# Side-chain substitutions in a minibinder for a bacterial oxygenase-domain protein

The target is the ER-bound oxygenase mpaB/mpaB'/Rubber oxygenase catalytic domain-containing protein from Gammaproteobacteria: MATSGGTTPFTQLLKPVHDRVRGWIIDTVATHDKFGIDYDAPVGDRGLFGPDSVTWKIHADFPGMMAGGIAALMLQTLHPRALAGVWDHSRFREDPLGRLRNTTTFVAATSYAPTADAERLIGIVDRMHARVVGETPEGEPYDARDPELLTWVHCTEMAMFLEGYKRYRRADLPAGAEDAYFDETRCIAEKLGARNVPASRAEMTEYFAAVQPQLRFDERSRATLAVLEAMELPVPVAGVSRRTFLGAGAALLPEWARAHIGRSRRERLVDRAAAAALGRVAPMIRASMSEGVAMRSARRCGAGREALVFD

The starting binder has 68 residues: MLFLNFKNITKEEFEIFKFLFNLFLPDLKGIDDEDVKYIVKDLFDLGDSDEDKEFVNVFIYLFRESKQ

Computed backbone of the complex, before any changes:
């Protein structure tokens, strides 16, 4: 019951919330052990990318990656064949948080794991894709090994991770960094069987324009988005955490996606408010993540924190 | 003073409202009171109870003050 003297700074009032956010973040990303990956060894193994890559810098930022991941899931509701695979074969409707965790775990492992482990995980996912086949409600066949579907999923994720990084970490990237990011990361999609993967900002822009005739916001899209938006995040502060990452993710969506969804002017204002809030708390979130797998992988390569940030 | 008309809100609670306002709202441009009401109700999952209306009204007061 002791008072701390005078008017308490809001940071002290938010301490229990900070600790819960940190715990939730740890739980959300702590699934790396389920694949048996030792990020500390073998010493010198650069993995698929290495400490000089743009990929390591962008994927190291938890707030940007989480918001970007949410945005990617929202985009993915717009492709009927890809959505049918999720609808028929995943637990997304029952456990959307688990889906987000699996995506972030796969991205972290393929980004930072030693080479053999990253390739082993990609092989596991490729074999799992072999079982994901069927038809949309309109009778159109889908196959998770279809190069077009693999490219779609990859592009939604990488484009939104980059936008999340730019929005919540650093908007002014060095010249050529965006192109390098898309060029570096295409190898993951290619190893899964994708073809003609966009490898530059220009190619990514062209890709999203070209895919538009295939996209629609239908009843399954709406139901899936509703599940994502109802997802309970485990960090309440006067109810603000429920919408912060969801709205911050929605704020990353390109205009054409918001048009498909029919996001109203006021819904967009909520998204912008959430994005502003995430931007303001992101430094505290980053401070809580200093000992993650990215830092362990940098040390494995004889590098420091410099491998995980732009100059 | 308009703030003093909110009889159920202590000085410490009002500082929390100011913190939340500055967390979410100060960068939004071209918005009106109804926009603020919508945003606050959605962010905090509020309904139409008297307590919820009072909560919203504090944000509207802060918004109007910020336009000075």
């Amino acid at each position: 019951m002791a008072t701390s003297g005078g008017t308490t700074p809001f940071t002290q009032l938010l301490k229990p919330v900070h600790d819960r956010v940190r715990g939730w973040i740890i739980d959300t990303v702590a699934t790396h052990d389920k694949f048996g990956i030792d990020y500390d060894a073998p010493v010198g193994d650069r993995g698929l990318f290495g400490p000089d890559s743009v990929t390591w810098k962008i994927h190291a930022d938890f707030p940007g990656m989480m918001a970007g991941g949410i945005a990617a899931l929202m985009l993915q509701t717009l492709h009927p064949r890809a959505l049918a695979g999720v609808w028929d074969h995943s637990r997304f409707r029952e456990d959307p948080l688990g889906r987000l965790r699996n995506t972030t775990t796969f991205v972290a492992a393929t980004s930072y794991a030693p080479t053999a482990d990253a390739e082993r995980l990609i092989g596991i996912v490729d074999r799992m894709h072999a079982r994901v086949v069927g038809e949309t409600p309109e009778g159109e066949p889908y196959d998770a090994r279809d190069p077009e579907l693999l490219t779609w999923v990859h592009c939604t994720e990488m484009a939104m991770f980059l936008e999340g990084y730019k929005r919540y970490r650093r908007a002014d990237l060095p010249a050529g960094a965006e192109d390098a990011y898309f060029d570096e990361t295409r190898c993951i999609a290619e190893k899964l069987g994708a073809r003609n993967v966009p490898a530059s900002r220009a190619e990514m822009t062209e890709y999203f324009a070209a895919v538009q005739p295939q996209l629609r916001f239908d009843e399954r899209s709406r139901a899936t988005l509703a599940v994502l938006e109802a997802m309970e995040l485990p960090v309440p502060v006067a109810g603000v955490s429920r919408r912060t990452f969801l709205g911050a993710g929605a704020a990353l969506l390109p205009e054409w996606a918001r048009a498909h969804i029919g996001r109203s002017r006021r819904e967009r204002l909520v998204d912008r408010a959430a994005a502003a809030a995430l931007g303001r708390v992101a430094p505290m979130i980053r401070a809580s993540m200093s000992e993650g797998v990215a830092m362990r992988s940098a040390r494995r390569c004889g590098a420091g924190r410099e491998a995980l940030v732009f100059d | 003073m308009l703030f003093l008309n909110f009889k159920n809100i202590t000085k410490e609670e009002f500082e929390i409202f100011k913190f939340l306002f500055n967390l979410f709202l100060p960068d939004l441009k071209g918005i009106d009171d109804e926009d603020v009401k919508y945003i606050v109700k959605d962010l905090f999952d509020l309904g139409d109870s008297d307590e919820d209306k009072e909560f919203v009204n504090v944000f509207i007061y802060l918004f109007r003050e910020s336009k000075q």

The site centres on a target helix whose nonpolar residues L269, V270, A273, A274 and A277 lie between arginines, with R265 and R266 at one end and R280 at the other. The target's segment around V240 and its N-terminal F10, L13 and L14 add further surface. The binder meets this site mainly with its first two helices and the loop joining them.

Every complex described here is a computed model, and every outcome is a prediction rather than a measurement. Each design makes one substitution in the parent sequence, meaning the best sequence so far, and is compared with it.

## 1. L23E

Binder L23, in helix 1, rests against target A277 and R280 and has a backbone hydrogen bond to R280. With glutamate here, the design ranks far worse. No reliable placement of the binder emerges. Although an acid could pair with R280, burying its charge against A277 probably costs too much.

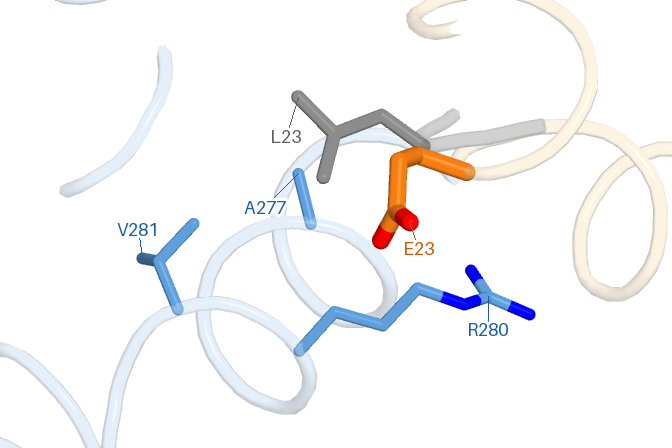
L23E laid onto the parent's pose, with the old side chain gray, the new one orange, and target A277, R280 and V281 blue. These views use one predicted model apiece and draw its polar contacts as dashes; some don't hold up in repeat predictions, and the text doesn't count them.

## 2. D45G

In the loop after helix 2, binder D45 lies against target R242. Glycine is predicted to improve binding, and D45G is carried forward. G45 only grazes R242, and binder I16 loses its contact with target L13. These losses do not explain the gain, though glycine's flexibility may let the loop settle more comfortably.

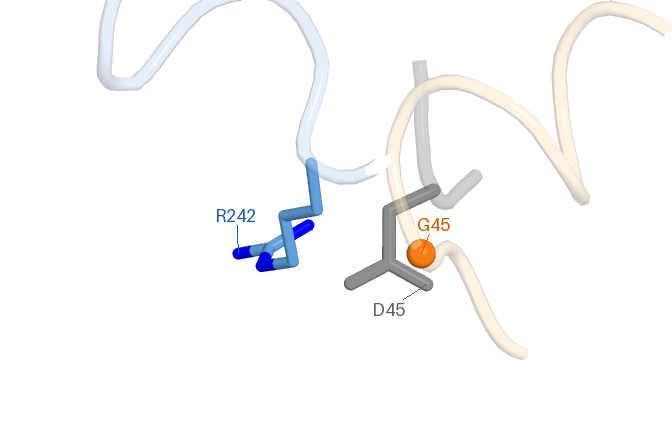
D45G beside target R242.

## 3. E34N

Binder E34, in helix 2, makes only a glancing contact with target R266. Asparagine is predicted to impair binding severely, leaving the bound arrangement uncertain. So slight a contact hardly accounts for this. Possible causes are the loss of long-range attraction to the arginines and asparagine's weaker tendency to form a helix.

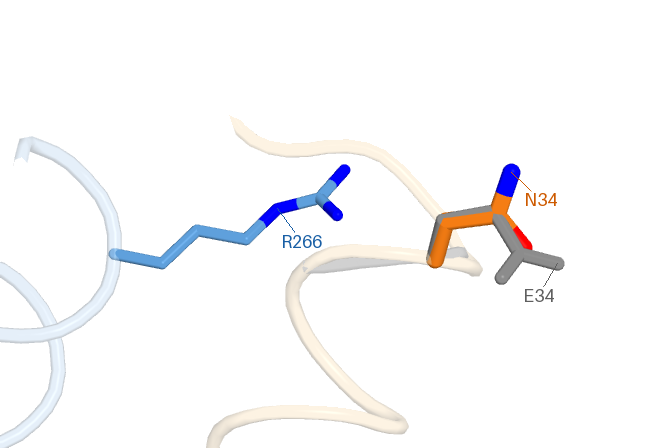
E34N laid onto the parent's pose, near target R266.

## 4. N22Y

Binder N22 sits in helix 1, just brushing target R280. The tyrosine design ranks much worse and cannot be positioned with confidence. The old contact offers little explanation, but a bulky ring may be hard to accommodate here.

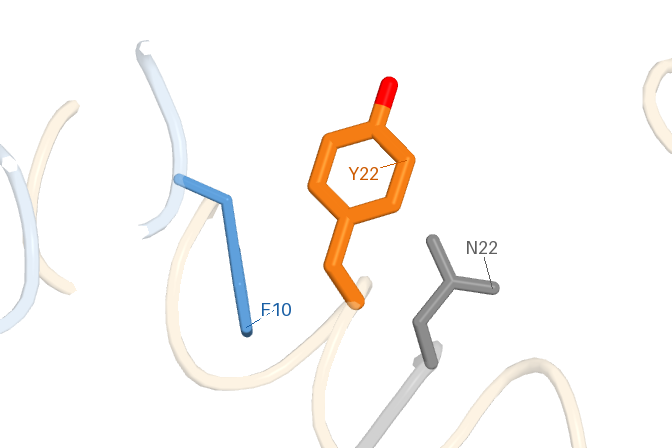
N22Y with target F10.

## 5. F24Q

The ring of binder F24, in helix 1, covers target V240, A273, A274 and A277. Replacing it with glutamine is predicted to impair binding greatly, and no dependable complex results. Small alanine side chains leave room for a broad ring, and a flexible, polar amide probably covers that surface poorly.

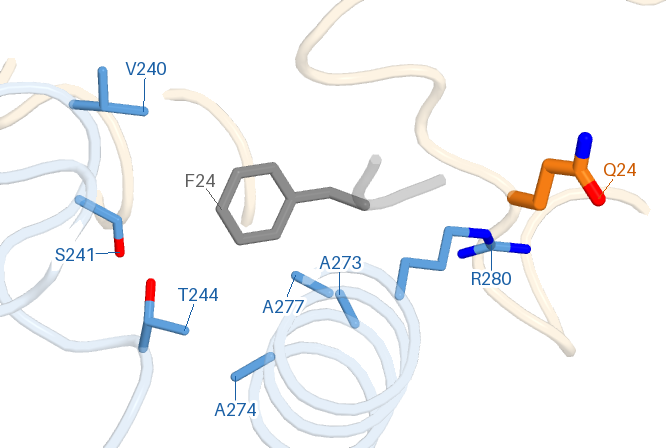
F24Q laid onto the parent's pose, among target residues including V240, A273, A274 and A277.

## 6. D42S

From helix 2, binder D42 touches target V270 and R243, forming a salt bridge with the latter. Serine ranks better, so D42S joins the parent sequence. S42 keeps the V270 contact but gives up the salt bridge. A small, neutral group may suit the edge of a nonpolar patch, where an ion pair does not always repay the cost of shedding water.

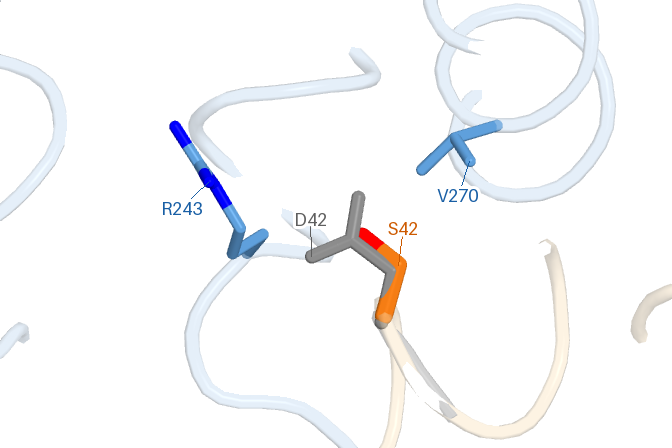
D42S with target R243 and V270, the parent laid onto the new pose.

## 7. E13Y

Binder E13, in helix 1, hydrogen-bonds to target T11. Substituting tyrosine gives a design that ranks far worse. Y13 finds no lasting partner, and the binder shifts. Binder E15 now reaches target L13, but binder F24 loses target A274, and binder G30 loses its backbone hydrogen bond to target R265. The damage may come from this wider rearrangement.

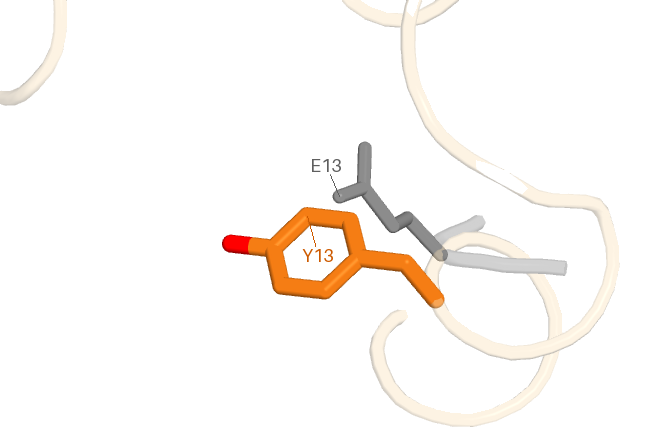
E13Y with the parent laid onto the new pose and no target residue close enough to draw.

## 8. F44V

At the end of helix 2, binder F44 leans on target V240. Valine is predicted to impair binding sharply, and the binder's position becomes unclear. Valine is still hydrophobic, but it is shorter and branches next to the backbone, so it probably cannot fill the ring's space.

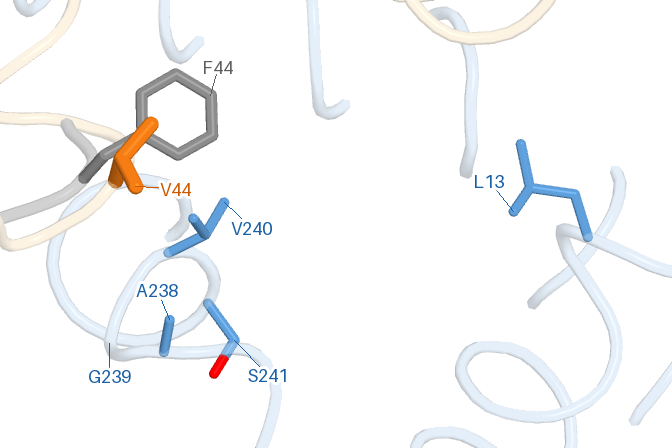
F44V with target L13, A238, G239, V240 and S241.

## 9. L23F

In the current parent sequence, binder L23 nestles against target A277, R280 and V281, with backbone hydrogen bonds to A277 and R280. Phenylalanine ranks far worse and yields no trustworthy pose. Together with L23E, this suggests that the position needs both nonpolar character and leucine's shape, since a rigid ring could push the backbone away from its partners.

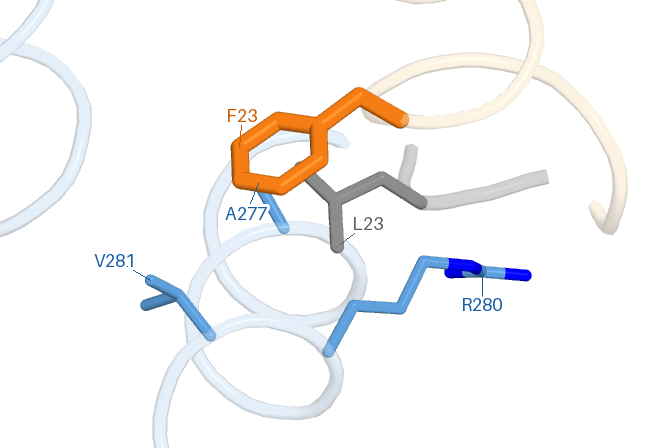
L23F with target A277, R280 and V281.

## 10. I39D

Binder I39, in helix 2, presses against target L269 and V270. Aspartate is predicted to impair binding heavily, with no well-defined complex. The likely problem is a charge placed against hydrocarbon side chains that cannot replace its hydrogen bonds to water.

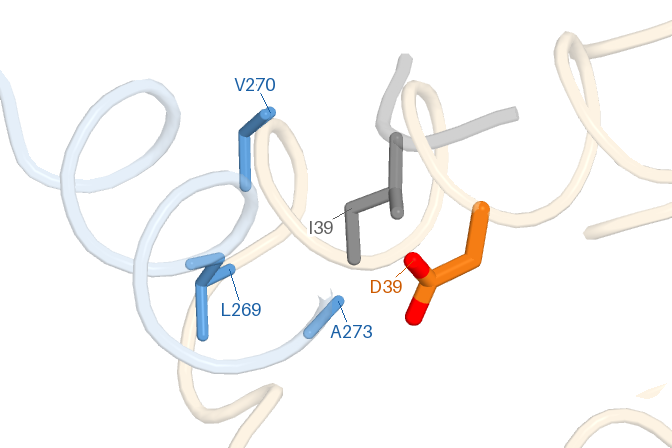
I39D laid onto the parent's pose, with target L269, V270 and A273.

## 11. I31L

Binder I31 reaches from the loop between helices 1 and 2 to target L269. Its isomer leucine ranks much worse, and the model cannot place the binder reliably. The contacts do not explain so large an effect, although isoleucine's branching may help shape the loop. Similar chemistry does not make two residues interchangeable.

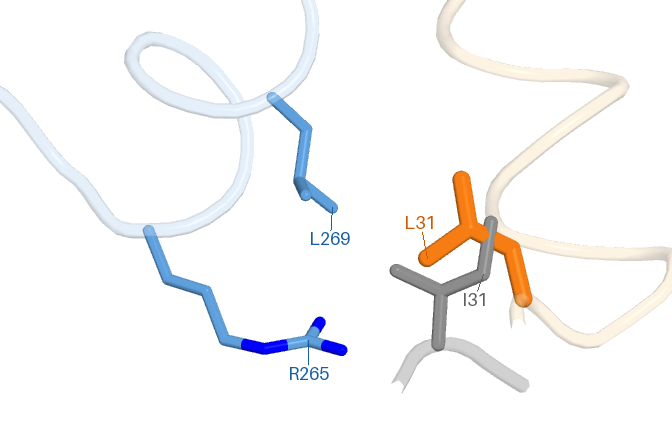
I31L with target R265 and L269.

## 12. I39P

Proline now replaces binder I39, which still contacts target L269 and V270. This design ranks far worse, and its pose is unresolved. Proline lacks the backbone NH needed for helical hydrogen bonding, so it probably distorts helix 2 as well as removing isoleucine's packing.

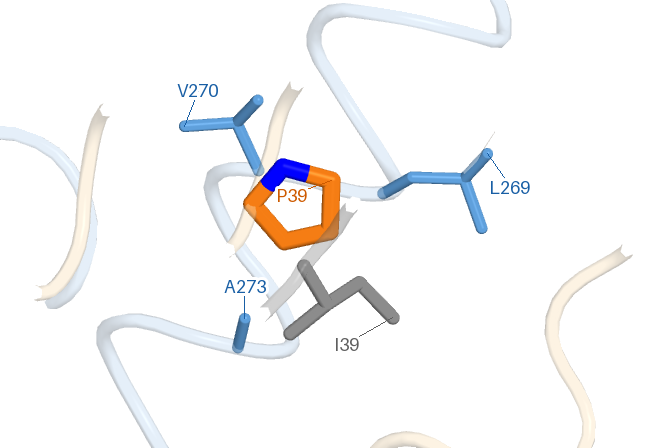
I39P with target L269, V270 and A273.

## 13. L20P

Binder L20 lies within helix 1 and has no consistent target contact in the parent sequence. Proline is predicted to impair binding severely. No credible bound arrangement appears, plausibly because proline disrupts the helix that presents binder L23 and F24. A residue can matter through the fold alone.

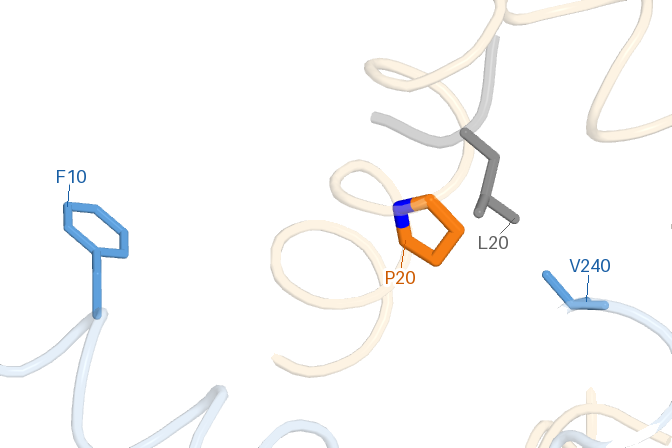
L20P with target F10 and V240.

## 14. E13Q

Binder E13, hydrogen-bonded to target T11, this time becomes glutamine. The substitution is predicted to improve binding and is kept. Q13 has no persistent target contact, and the pose shifts. Tyrosine also lost the T11 bond, so that loss cannot explain their opposite outcomes. Removing the charge while keeping glutamate's size may allow a better fit near the target's nonpolar N-terminal helix.

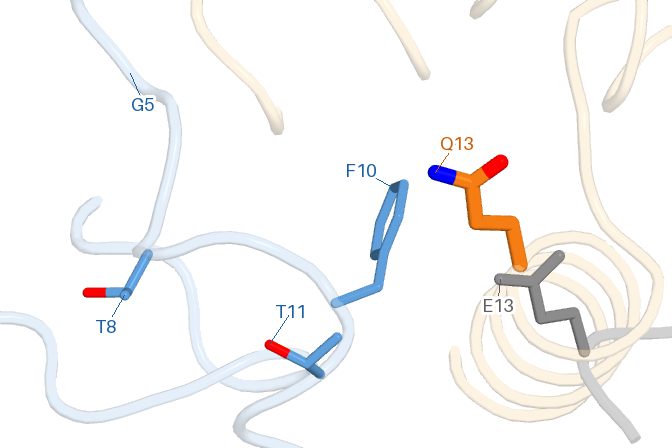
E13Q with target G5, T8, F10 and T11.

## 15. L43I

In helix 2, binder L43 contacts target V270 and makes a backbone hydrogen bond to target S241. Isoleucine ranks about the same, and the parent sequence keeps leucine. I43 still meets V270 but loses the S241 bond, while binder N22 gains a backbone hydrogen bond to target R280. These changes may roughly cancel.

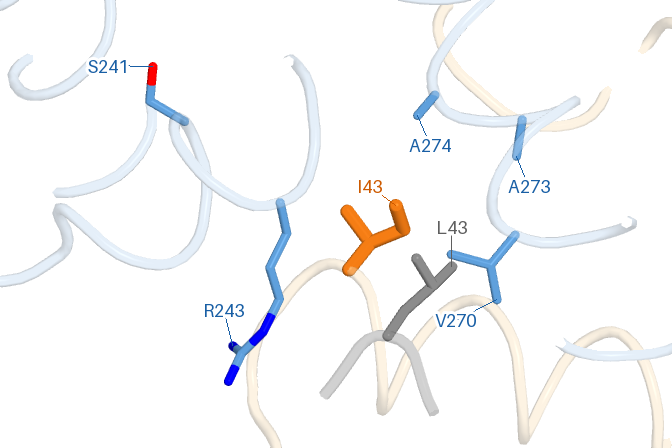
L43I with target S241, R243, V270, A273 and A274.

## 16. G30D

Binder G30, in the loop after helix 1, uses its backbone to hydrogen-bond with target R265. With aspartate, the design ranks worse. D30 holds no stable contact with the target, despite the arginine's opposite charge. Glycine may permit a backbone conformation that aspartate adopts less readily.

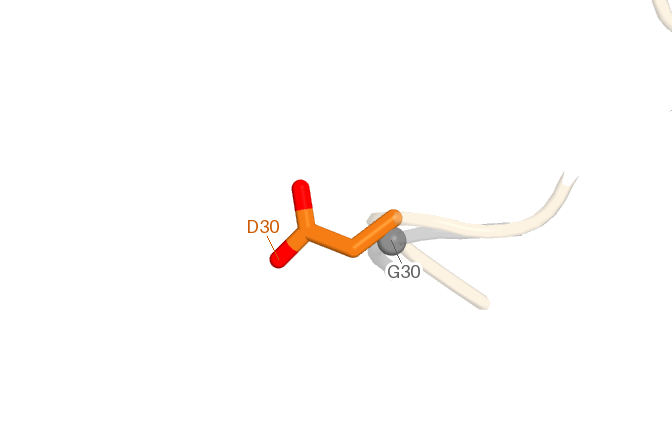
G30D, with no target residue near enough to be shown.

## 17. F24Y

Binder F24 now lies over target A273, A274 and A277. Tyrosine is predicted to improve binding, and F24Y is retained. The ring keeps those contacts and adds hydrogen bonds to target T244 and the backbone of target S241. Elsewhere, binder I9, Q13 and F17 gain contacts with target F10, L14 and L13, respectively. Unlike glutamine, tyrosine supplies a polar group without sacrificing the ring, which probably explains the difference.

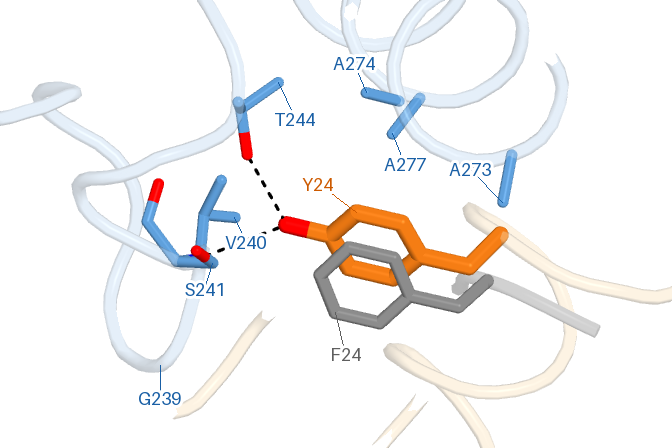
F24Y among target residues including S241, T244, A273, A274 and A277.

## The final design

The best design carries E13Q, F24Y, D42S and D45G: MLFLNFKNITKEQFEIFKFLFNLYLPDLKGIDDEDVKYIVKSLFGLGDSDEDKEFVNVFIYLFRESKQ

It ranks far better than the starting binder, and its interface is predicted with confidence.

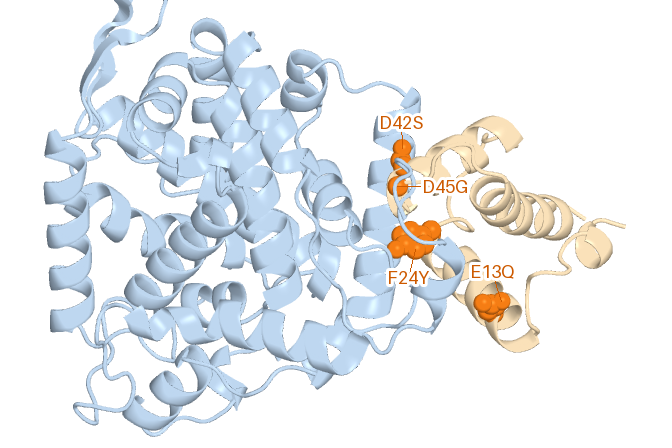
The final complex, with the target pale blue, the binder pale orange and the side chains that differ from the start as orange spheres.

## What this target wants from a binder

The predictions favor closely fitted nonpolar side chains along the target helix from L269 to V281: leucine at binder position 23, isoleucine at 31 and 39, and an aromatic ring at 24, preferably tyrosine, whose hydroxyl can reach target S241 and T244. Binder position 44 prefers phenylalanine to valine, while 43 accepts leucine or isoleucine.

Around this core, the modelled binder pairs D27 with target R280 and D35 with target R265 and R266, and its helices 1 and 3 gather around target F10. Neither those salt bridges nor helix 3 was tested by substitution. Acidic residues are not uniformly helpful, however. The predictions favor glutamine at binder position 13, serine at 42 and glycine at 45, yet glutamate over asparagine at 34.

They also argue against putting charge into the binder's core at 23 or 39, adding rings at 13, 22 or 23, introducing proline into the interface helices, and replacing the loop glycine at 30 with aspartate.